The binder covers one helical face of the target, running from I47 through L50, H51 and I54 to N55, K57, G58 and K59, with D76, D79 and I80 on a neighbouring helical stretch and H61 and K81 in loops. It is a mix of greasy side chains, one histidine, and charges of both signs. The target is a LytTR family transcriptional regulator from Coprobacillaceae, possibly one domain of it. Every structure and every verdict on binding here came from a computed model of the interface, not from an experiment.

Target sequence: MIKISFKCSESISEQIKKYLKNNPYIEYVDENQLDSQSVIIILINTIEDLHRAINLKGKYHSDMICVVDDETYMFDLLDIKPVLFMKNPCTEDDLSQMFDFFEMKNNNLDYYIEFKTSYSHIRLCAKTIMYIESYGHNLVVHSEQASFVVREKLSDAFFKLQPYGFIQTHKSFVVNKSFIYKKTSHEIILNDSTQIPIGKTFKKLLKI

The binder is a nanobody, numbered straight along the chain shown rather than by an antibody scheme. In the starting model, CDR2 sat over target H51: T50 and I52 packed there, while D55 and S57 hydrogen-bonded to it. I52 also reached L50 and I54. In CDR3, W95 lay on I54 and G58, L97 on I54, D79 and I80, and K98 on D79. From the framework, Y37, R45, D46 and W47 held the N55 to K59 end, with D46 in a salt bridge to K59.

Starting binder: EVQLVESGGGLVQAGGSLRLSCVASGITIKNRIMAWYRQPPGNERDWVATIIGTDPSYADSVKGRFTVSRDNAKNTLYLQMNSLEPEDTATYYCWDLKLNIWGQGTLVTVSS

Here is the predicted structure of the unmutated complex.
């Protein structure tokens, strides 16, 4: 999960939340839950706002997105090294760049997912998992390096993975979108040429 | 090599005063954005005061009691701490925003 804290007006925060509503990897938190992997979205209008941005940077070392009315504090803000500047009011171009930043940040995070095996547990980095197939009472988790047999329901595995860009394409298959090369009306083709079926009832959800 | 070195910490009774110094070498502190932070024993690092040019700001818990300033001739940042309370007990750190560098800290202990 990417933790986001707002230090801005409600109108700005609501606009941004609305734009990001379909991003399951985002969590909105209070300041006390921030860390160096978090993102602070802050409005800078006054010298007091600039002081607040500086003290938050020193405390949490979080990434910062600075929303500004004008250029008044721009040189001071450069020392904070914000990941983005956005105008107030936020433009569509600003929001698009923010979305791209969050997509890139999510793709670079290492999320470990635990799966139950016959006698223990394994932990796998979500971004290395290409797809999961149901096979009898087990799942086969296909990662870039190896395949693993786990003792879980496909629905439970999908629930854990859905925030990390996984989709269900078939009653027996869950696929990581980041490995998809091509979609047809009947199948998903992965970057390694693996072919994954698309179930009839799933075609509507995938807008094929 | 850039260094920040804090000094002036020690043991003081409640109600007392101390002045902390942060001597910079390898940079000129004039017009830099700098701050004081503190870490109470067993707790996370807290913001204390920031100075932007000549414009200071303070955490609510220290407003009216602490003053941040700099002496450009001595290349030194100061924190004047008055009316000290036991809750002010912490290791105090000097910080430079642009380079993201910290001093080694100076311990302040305020006894009842």

The first round made two replacements together, D55N in CDR2 and L97V in CDR3. So here's the deal with the D55N, L97V variant: it was predicted to bind the target better, and it became the baseline. N55 kept the hydrogen bond to target H51, lost the one from its backbone, and gained packing on I47. V97 still packed on I54 and D79 but no longer on I80, and W95 let go of I54. The replacements came as a pair, so the contacts can't say which one helped.

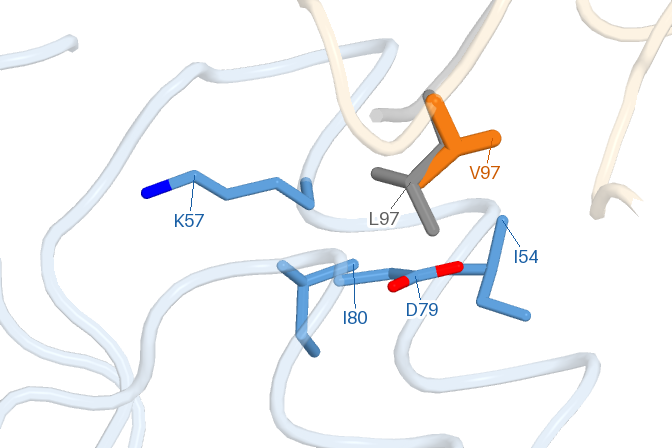
L97V in close-up, with the old side chain in gray, the new one in orange, and target residues I54, K57, D79 and I80 in blue. Only one of the repeated predictions is pictured each time, with dashes for its possible hydrogen bonds; the text follows the consensus of the predictions, so the two can differ.

The next round tried I52L, in the middle of CDR2. I52L likely disfavored complex formation, by the model's estimate, so the baseline stayed. I52 had packed on target I47, L50, H51 and I54; L52 kept only L50 and H51. Both side chains are equally greasy, so the loss probably came from shape rather than polarity.

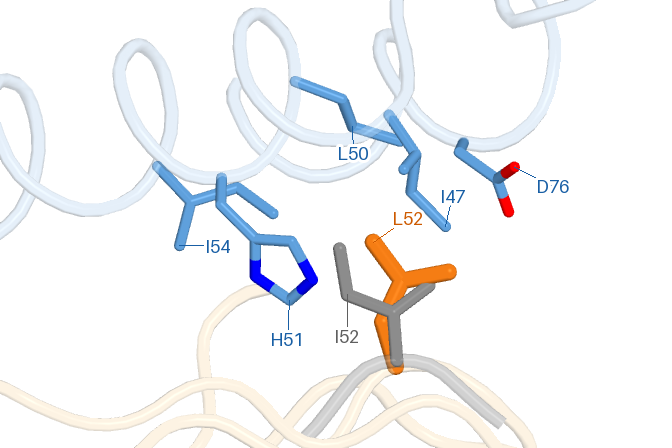
I52L beside target residues I47, L50, H51, I54 and D76.

N100V followed, near the end of CDR3. Entry: N100V, binder against the target, a predicted regression from the baseline, and a large one. N100 had made only slight contact with target H61, and V100 could not be placed with any certainty. So little contact doesn't explain so big a drop, and the cause stayed open.

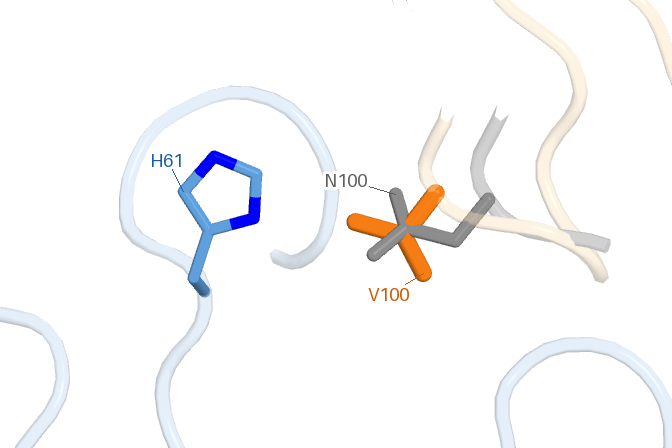
N100V beside target residue H61.

Then came N55M, at the CDR2 position changed in the first round. The N55M variant was set against the baseline, and its predicted binding to the target was found to be far inferior. M55 still packed on target I47 but lost the hydrogen bond to H51. A methionine side chain can't replace that bond, which may be why it fell so far.

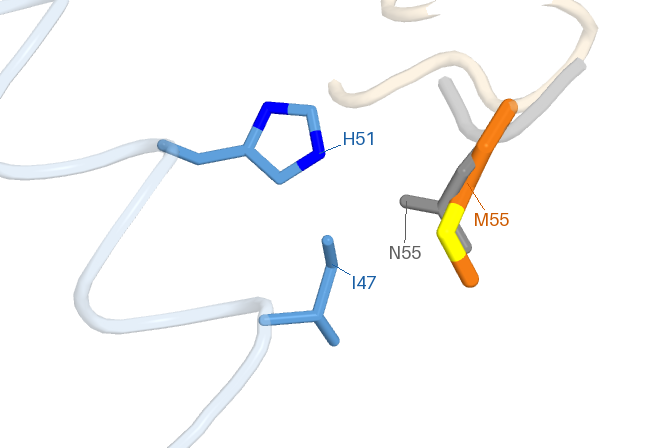
N55M beside target residues I47 and H51.

The same position next took N55S. So here's the deal with the N55S variant: it was predicted to bind the target about the same, and the baseline kept N55. S55 gave up the packing on target I47 but hydrogen-bonded to H51 through both its side chain and its backbone. A small polar residue seemingly kept what mattered here.

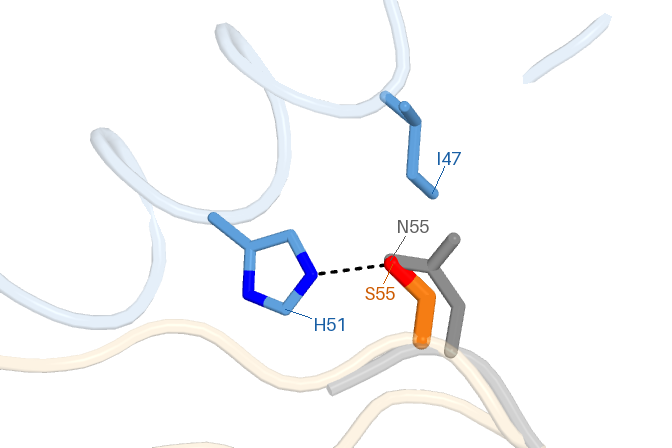
N55S beside target residues I47 and H51.

N55Y put a large aromatic ring in that spot. N55Y likely disfavored complex formation, strongly so in the model, and was dropped. Y55 lost both the packing on target I47 and the hydrogen bond to H51, keeping only a faint touch on H51. I33 in CDR1 picked up packing on D76, which did not make up for it. Tyrosine is polar enough to hydrogen-bond, so its bulk was the likelier problem.

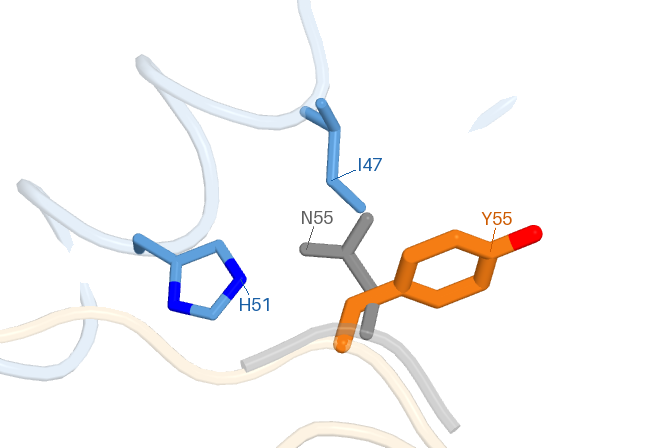
N55Y beside target residues I47 and H51.

The next round paired P56R in CDR2 with K98R in CDR3. Entry: P56R with K98R, binder against the target, a predicted regression from the baseline. R98 kept its packing on target D79 and added a salt bridge to it, but lost the backbone hydrogen bond K98 had made to K81. Position 56 only grazed H51 before and after, while S57 lost its hydrogen bond there. The extra salt bridge was evidently not enough, though the pair can't be split into separate effects.

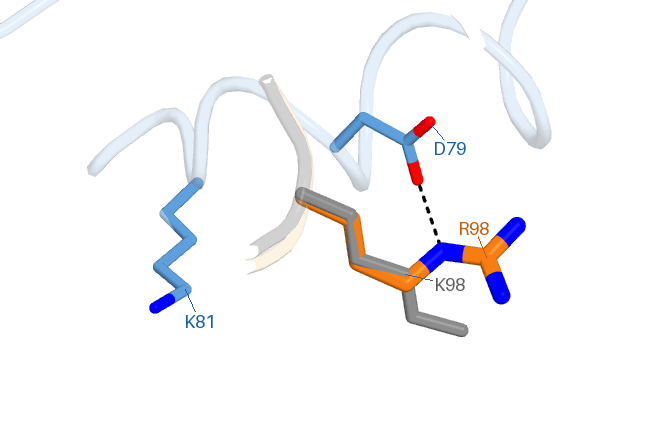
K98R beside target residues D79 and K81.

S57G removed a side chain from CDR2. The S57G variant was set against the baseline, and its predicted binding to the target was found to be superior; G57 was carried forward. On paper it lost contacts, since S57 had packed on and hydrogen-bonded to target H51 and G57 merely brushed it. Meanwhile I33 gained packing on D76 and T50 on I54. Perhaps the smaller residue let its neighbours settle closer.

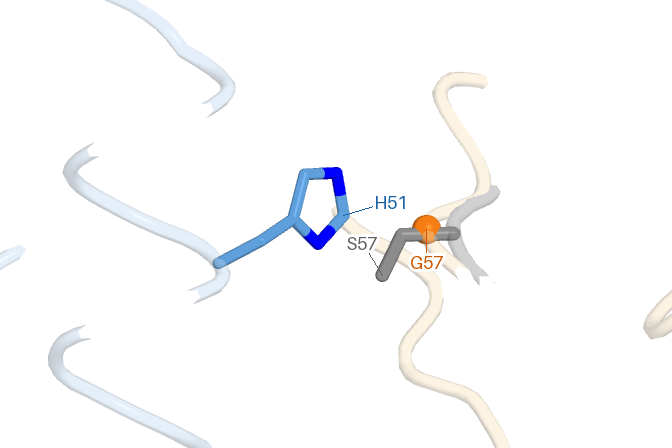
S57G beside target residue H51.

The following round combined N55S in CDR2 with V97N in CDR3. So here's the deal with the N55S, V97N variant: it was predicted to bind the target far worse, and the baseline held. Neither new residue could be placed reliably, so the packing of V97 on target D79 and N55's contacts with I47 and H51 were all gone from the model. N55S alone had been close to neutral on an earlier baseline, which points to V97N, plausibly because a polar amide replaced a greasy side chain.

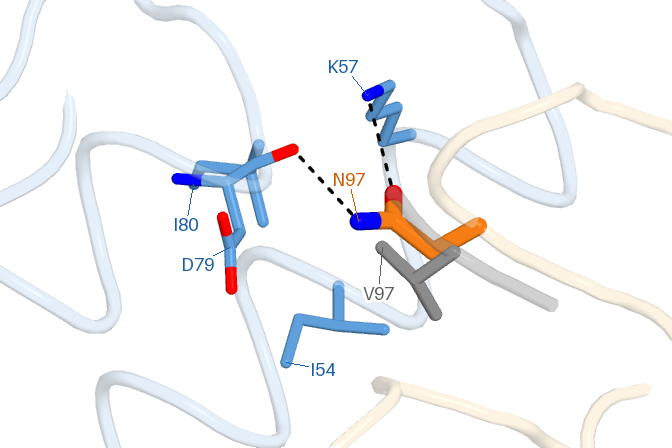
V97N beside target residues I54, K57, D79 and I80.

I33L changed the greasy residue in CDR1. I33L likely left complex formation unaffected, according to the model, and I33 was kept. L33 still packed on target I54 and D76 but let go of D79, while V97 gained packing on I80. One greasy side chain stood in for another of the same size, with small gains and losses that may have cancelled.

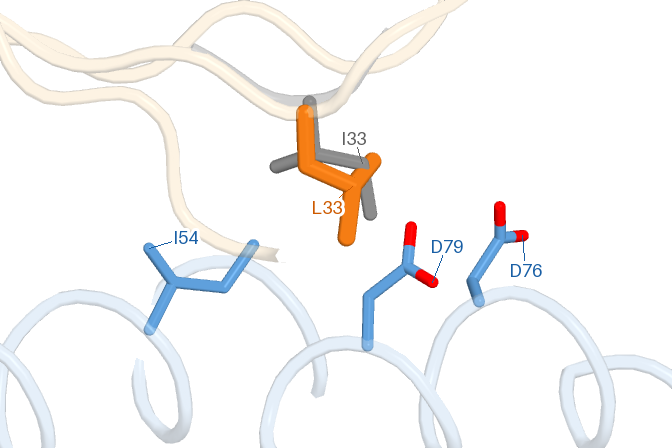
I33L beside target residues I54, D76 and D79, with the old binder laid onto the new pose.

G57Y put a large side chain where the glycine now sat. Entry: G57Y, binder against the target, a predicted regression from the baseline, and a severe one. Y57 packed on target I47 and Y73 and hydrogen-bonded to D76, where G57 had barely met H51. But the whole binder sat in a different pose, so those new contacts came at the expense of the old arrangement, probably because the ring was too bulky for it.

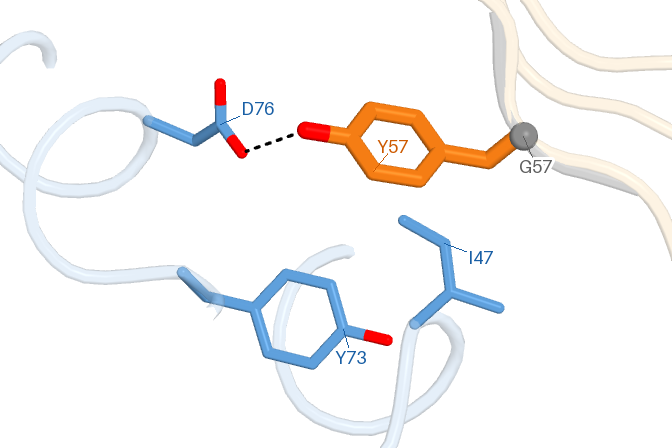
G57Y beside target residues I47, Y73 and D76, with the old binder laid onto the new pose.

W95V cut down the tryptophan of CDR3. The W95V variant was set against the baseline, and its predicted binding to the target was found to be far inferior. W95 had packed on target K57 and G58; V95 held nothing steadily. Y37 also lost its hydrogen bond to the backbone of the target's N55, and D46 its salt bridge with K59. Valine was likely too small to cover the ground the broad indole had covered.

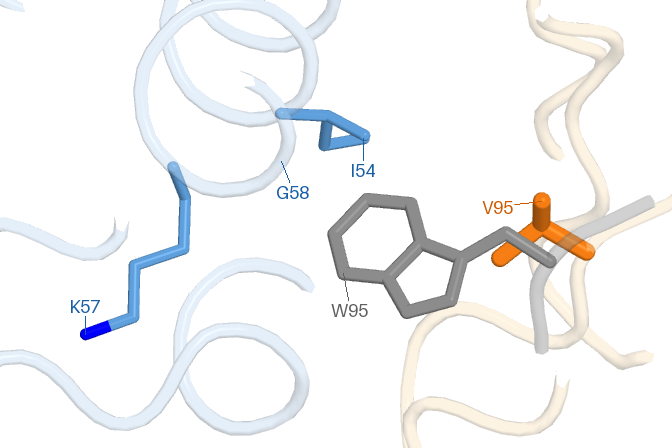
W95V beside target residues I54, K57 and G58.

G57F tested an aromatic ring without a hydroxyl in CDR2. So here's the deal with the G57F variant: it was predicted to bind the target far worse, and G57 stayed. F57 packed on target I47, E48 and H51, and W47 gained H51. Against that, T50 lost I54, Y37 lost its hydrogen bond to the backbone of the target's N55, and D46 lost K59. As with tyrosine, bulk here seemed to cost more elsewhere than it earned locally.

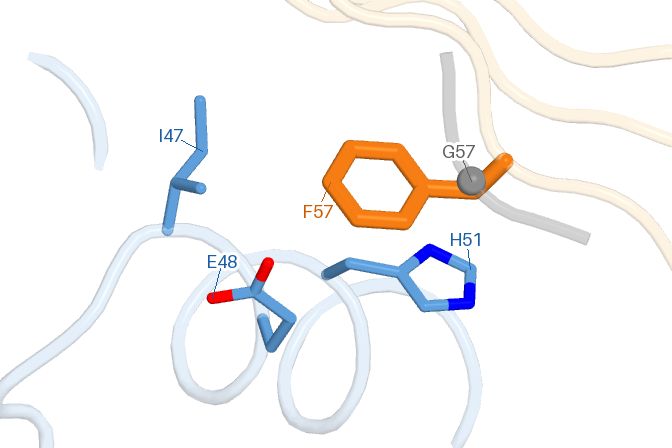
G57F beside target residues I47, E48 and H51.

N55F went back to position 55. N55F likely disfavored complex formation, and by a wide margin in the model. F55 only skimmed target I47 and H51, where N55 had packed on the first and hydrogen-bonded to the second. A large side chain with no hydrogen-bonding group suited this spot poorly, it seems.

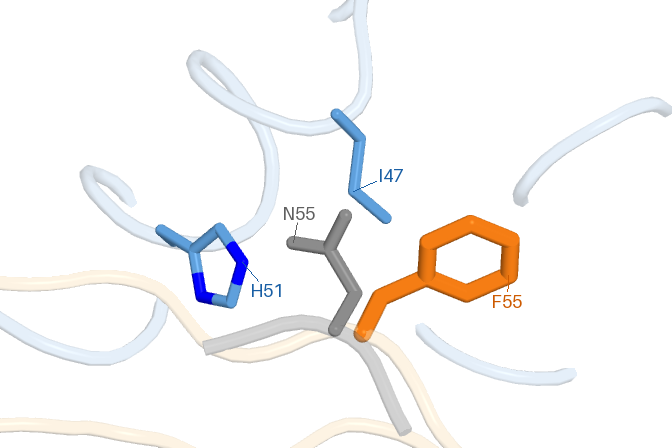
N55F beside target residues I47 and H51.

T50S trimmed one methyl group at the start of CDR2. Entry: T50S, binder against the target, a predicted improvement on the baseline, so S50 was carried forward. T50 had packed on target H51 and I54; S50 kept I54 and hydrogen-bonded to H51 instead. Around it, W47 gained packing on H51, G57 a backbone hydrogen bond to H51, and V97 packing on I80. The smaller side chain may have allowed a closer fit.

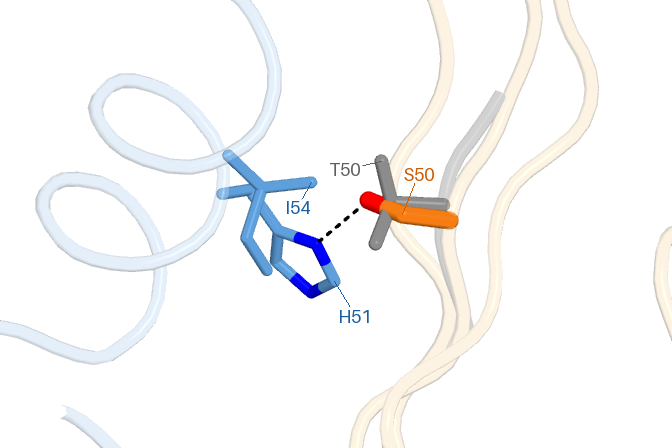
T50S beside target residues H51 and I54.

G57A added back a single methyl group. The G57A variant was set against the baseline, and its predicted binding to the target was found to be indistinguishable, so G57 remained. A57 packed on target H51 but lost the backbone hydrogen bond to it. W47 also lost H51, and S50 lost I54. A side chain this small was apparently tolerated, unlike the aromatic rings.

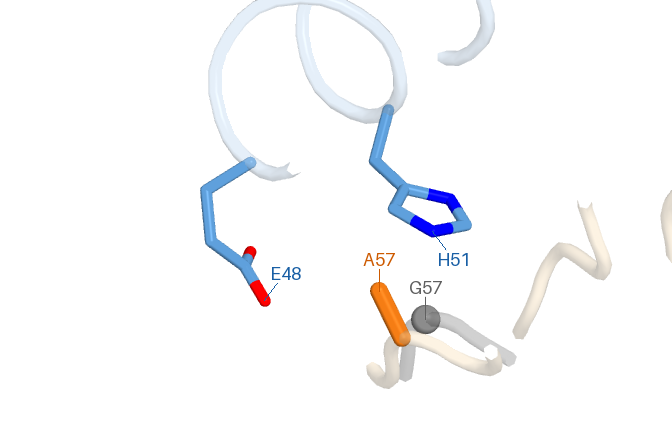
G57A beside target residues E48 and H51.

N55S was then repeated on the newer baseline. So here's the deal with the N55S variant this time: it was again predicted to bind the target about the same, and N55 stayed. S55 kept the packing on target I47 and swapped the side-chain hydrogen bond to H51 for one from its backbone. One polar contact probably stood in for the other.

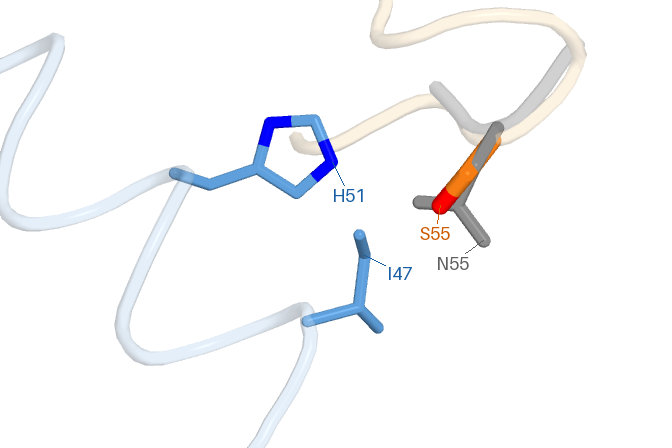
N55S, on the newer baseline, beside target residues I47 and H51.

The next round joined I52N and P56N, both in CDR2. Together, I52N and P56N likely disfavored complex formation, in the model's view, and the baseline was unchanged. N52 kept target L50 and gained a hydrogen bond to D76, but lost I47, H51 and I54. Position 56 still only grazed H51, and G57 lost its backbone hydrogen bond there. Putting a polar side chain among greasy residues is the likelier cost, though P56N was never tried alone.

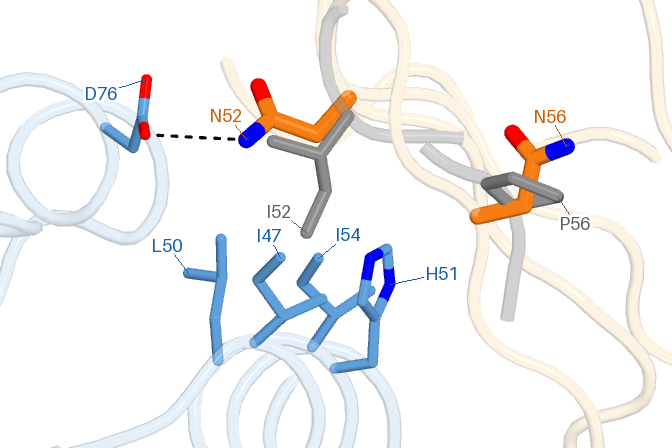
I52N and P56N beside target residues I47, L50, H51, I54 and D76.

That left the T50S design as the overall best, predicted to bind far better than the start. It carries four replacements: T50S, D55N, S57G and L97V.

Final binder: EVQLVESGGGLVQAGGSLRLSCVASGITIKNRIMAWYRQPPGNERDWVASIIGTNPGYADSVKGRFTVSRDNAKNTLYLQMNSLEPEDTATYYCWDVKLNIWGQGTLVTVSS

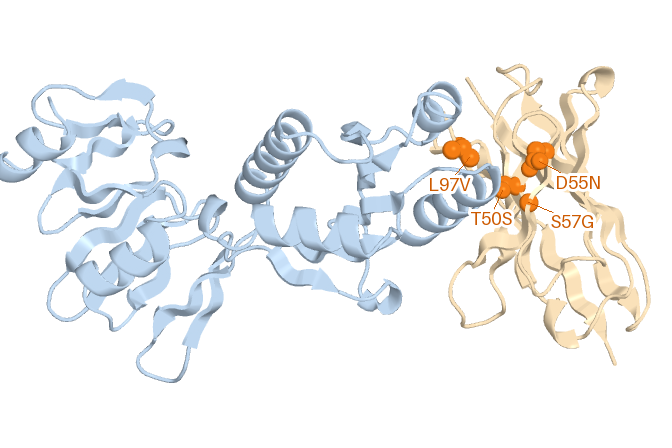
The whole final complex, with the target in pale blue, the binder in pale orange, and the side chains that differ from the start as orange spheres.

What the predictions favor on this target is a close-fitting CDR2 over H51, with CDR3 anchored beside it. Position 52 wants isoleucine, which reaches I47, L50, H51 and I54 together; leucine reached fewer of them, and the pair containing asparagine also did worse. Position 55 wants a small polar side chain: asparagine and serine were interchangeable, while methionine, phenylalanine and tyrosine all fell far behind. The starting aspartate was only replaced alongside L97V, so its own cost is unknown. Position 57 wants to stay tiny, with glycine or alanine, and aromatic rings there are best avoided even when they find new contacts. At position 50, serine was favored over threonine.

In CDR3, W95 should keep its broad aromatic surface on K57 and G58, since valine lost it. Position 97 appears to want a greasy side chain against D79 and I80; asparagine looked poor there, though it was tested only together with N55S. N100 is best left alone, for reasons the contacts don't show. K98 already serves D79 and K81, and arginine there, tried only with P56R, brought no overall gain. At position 33, isoleucine and leucine did equally well against I54 and D76. The framework contacts of Y37 and D46 with the N55 to K59 end were never tested directly, but they vanished in two of the much weaker models, so they are worth preserving.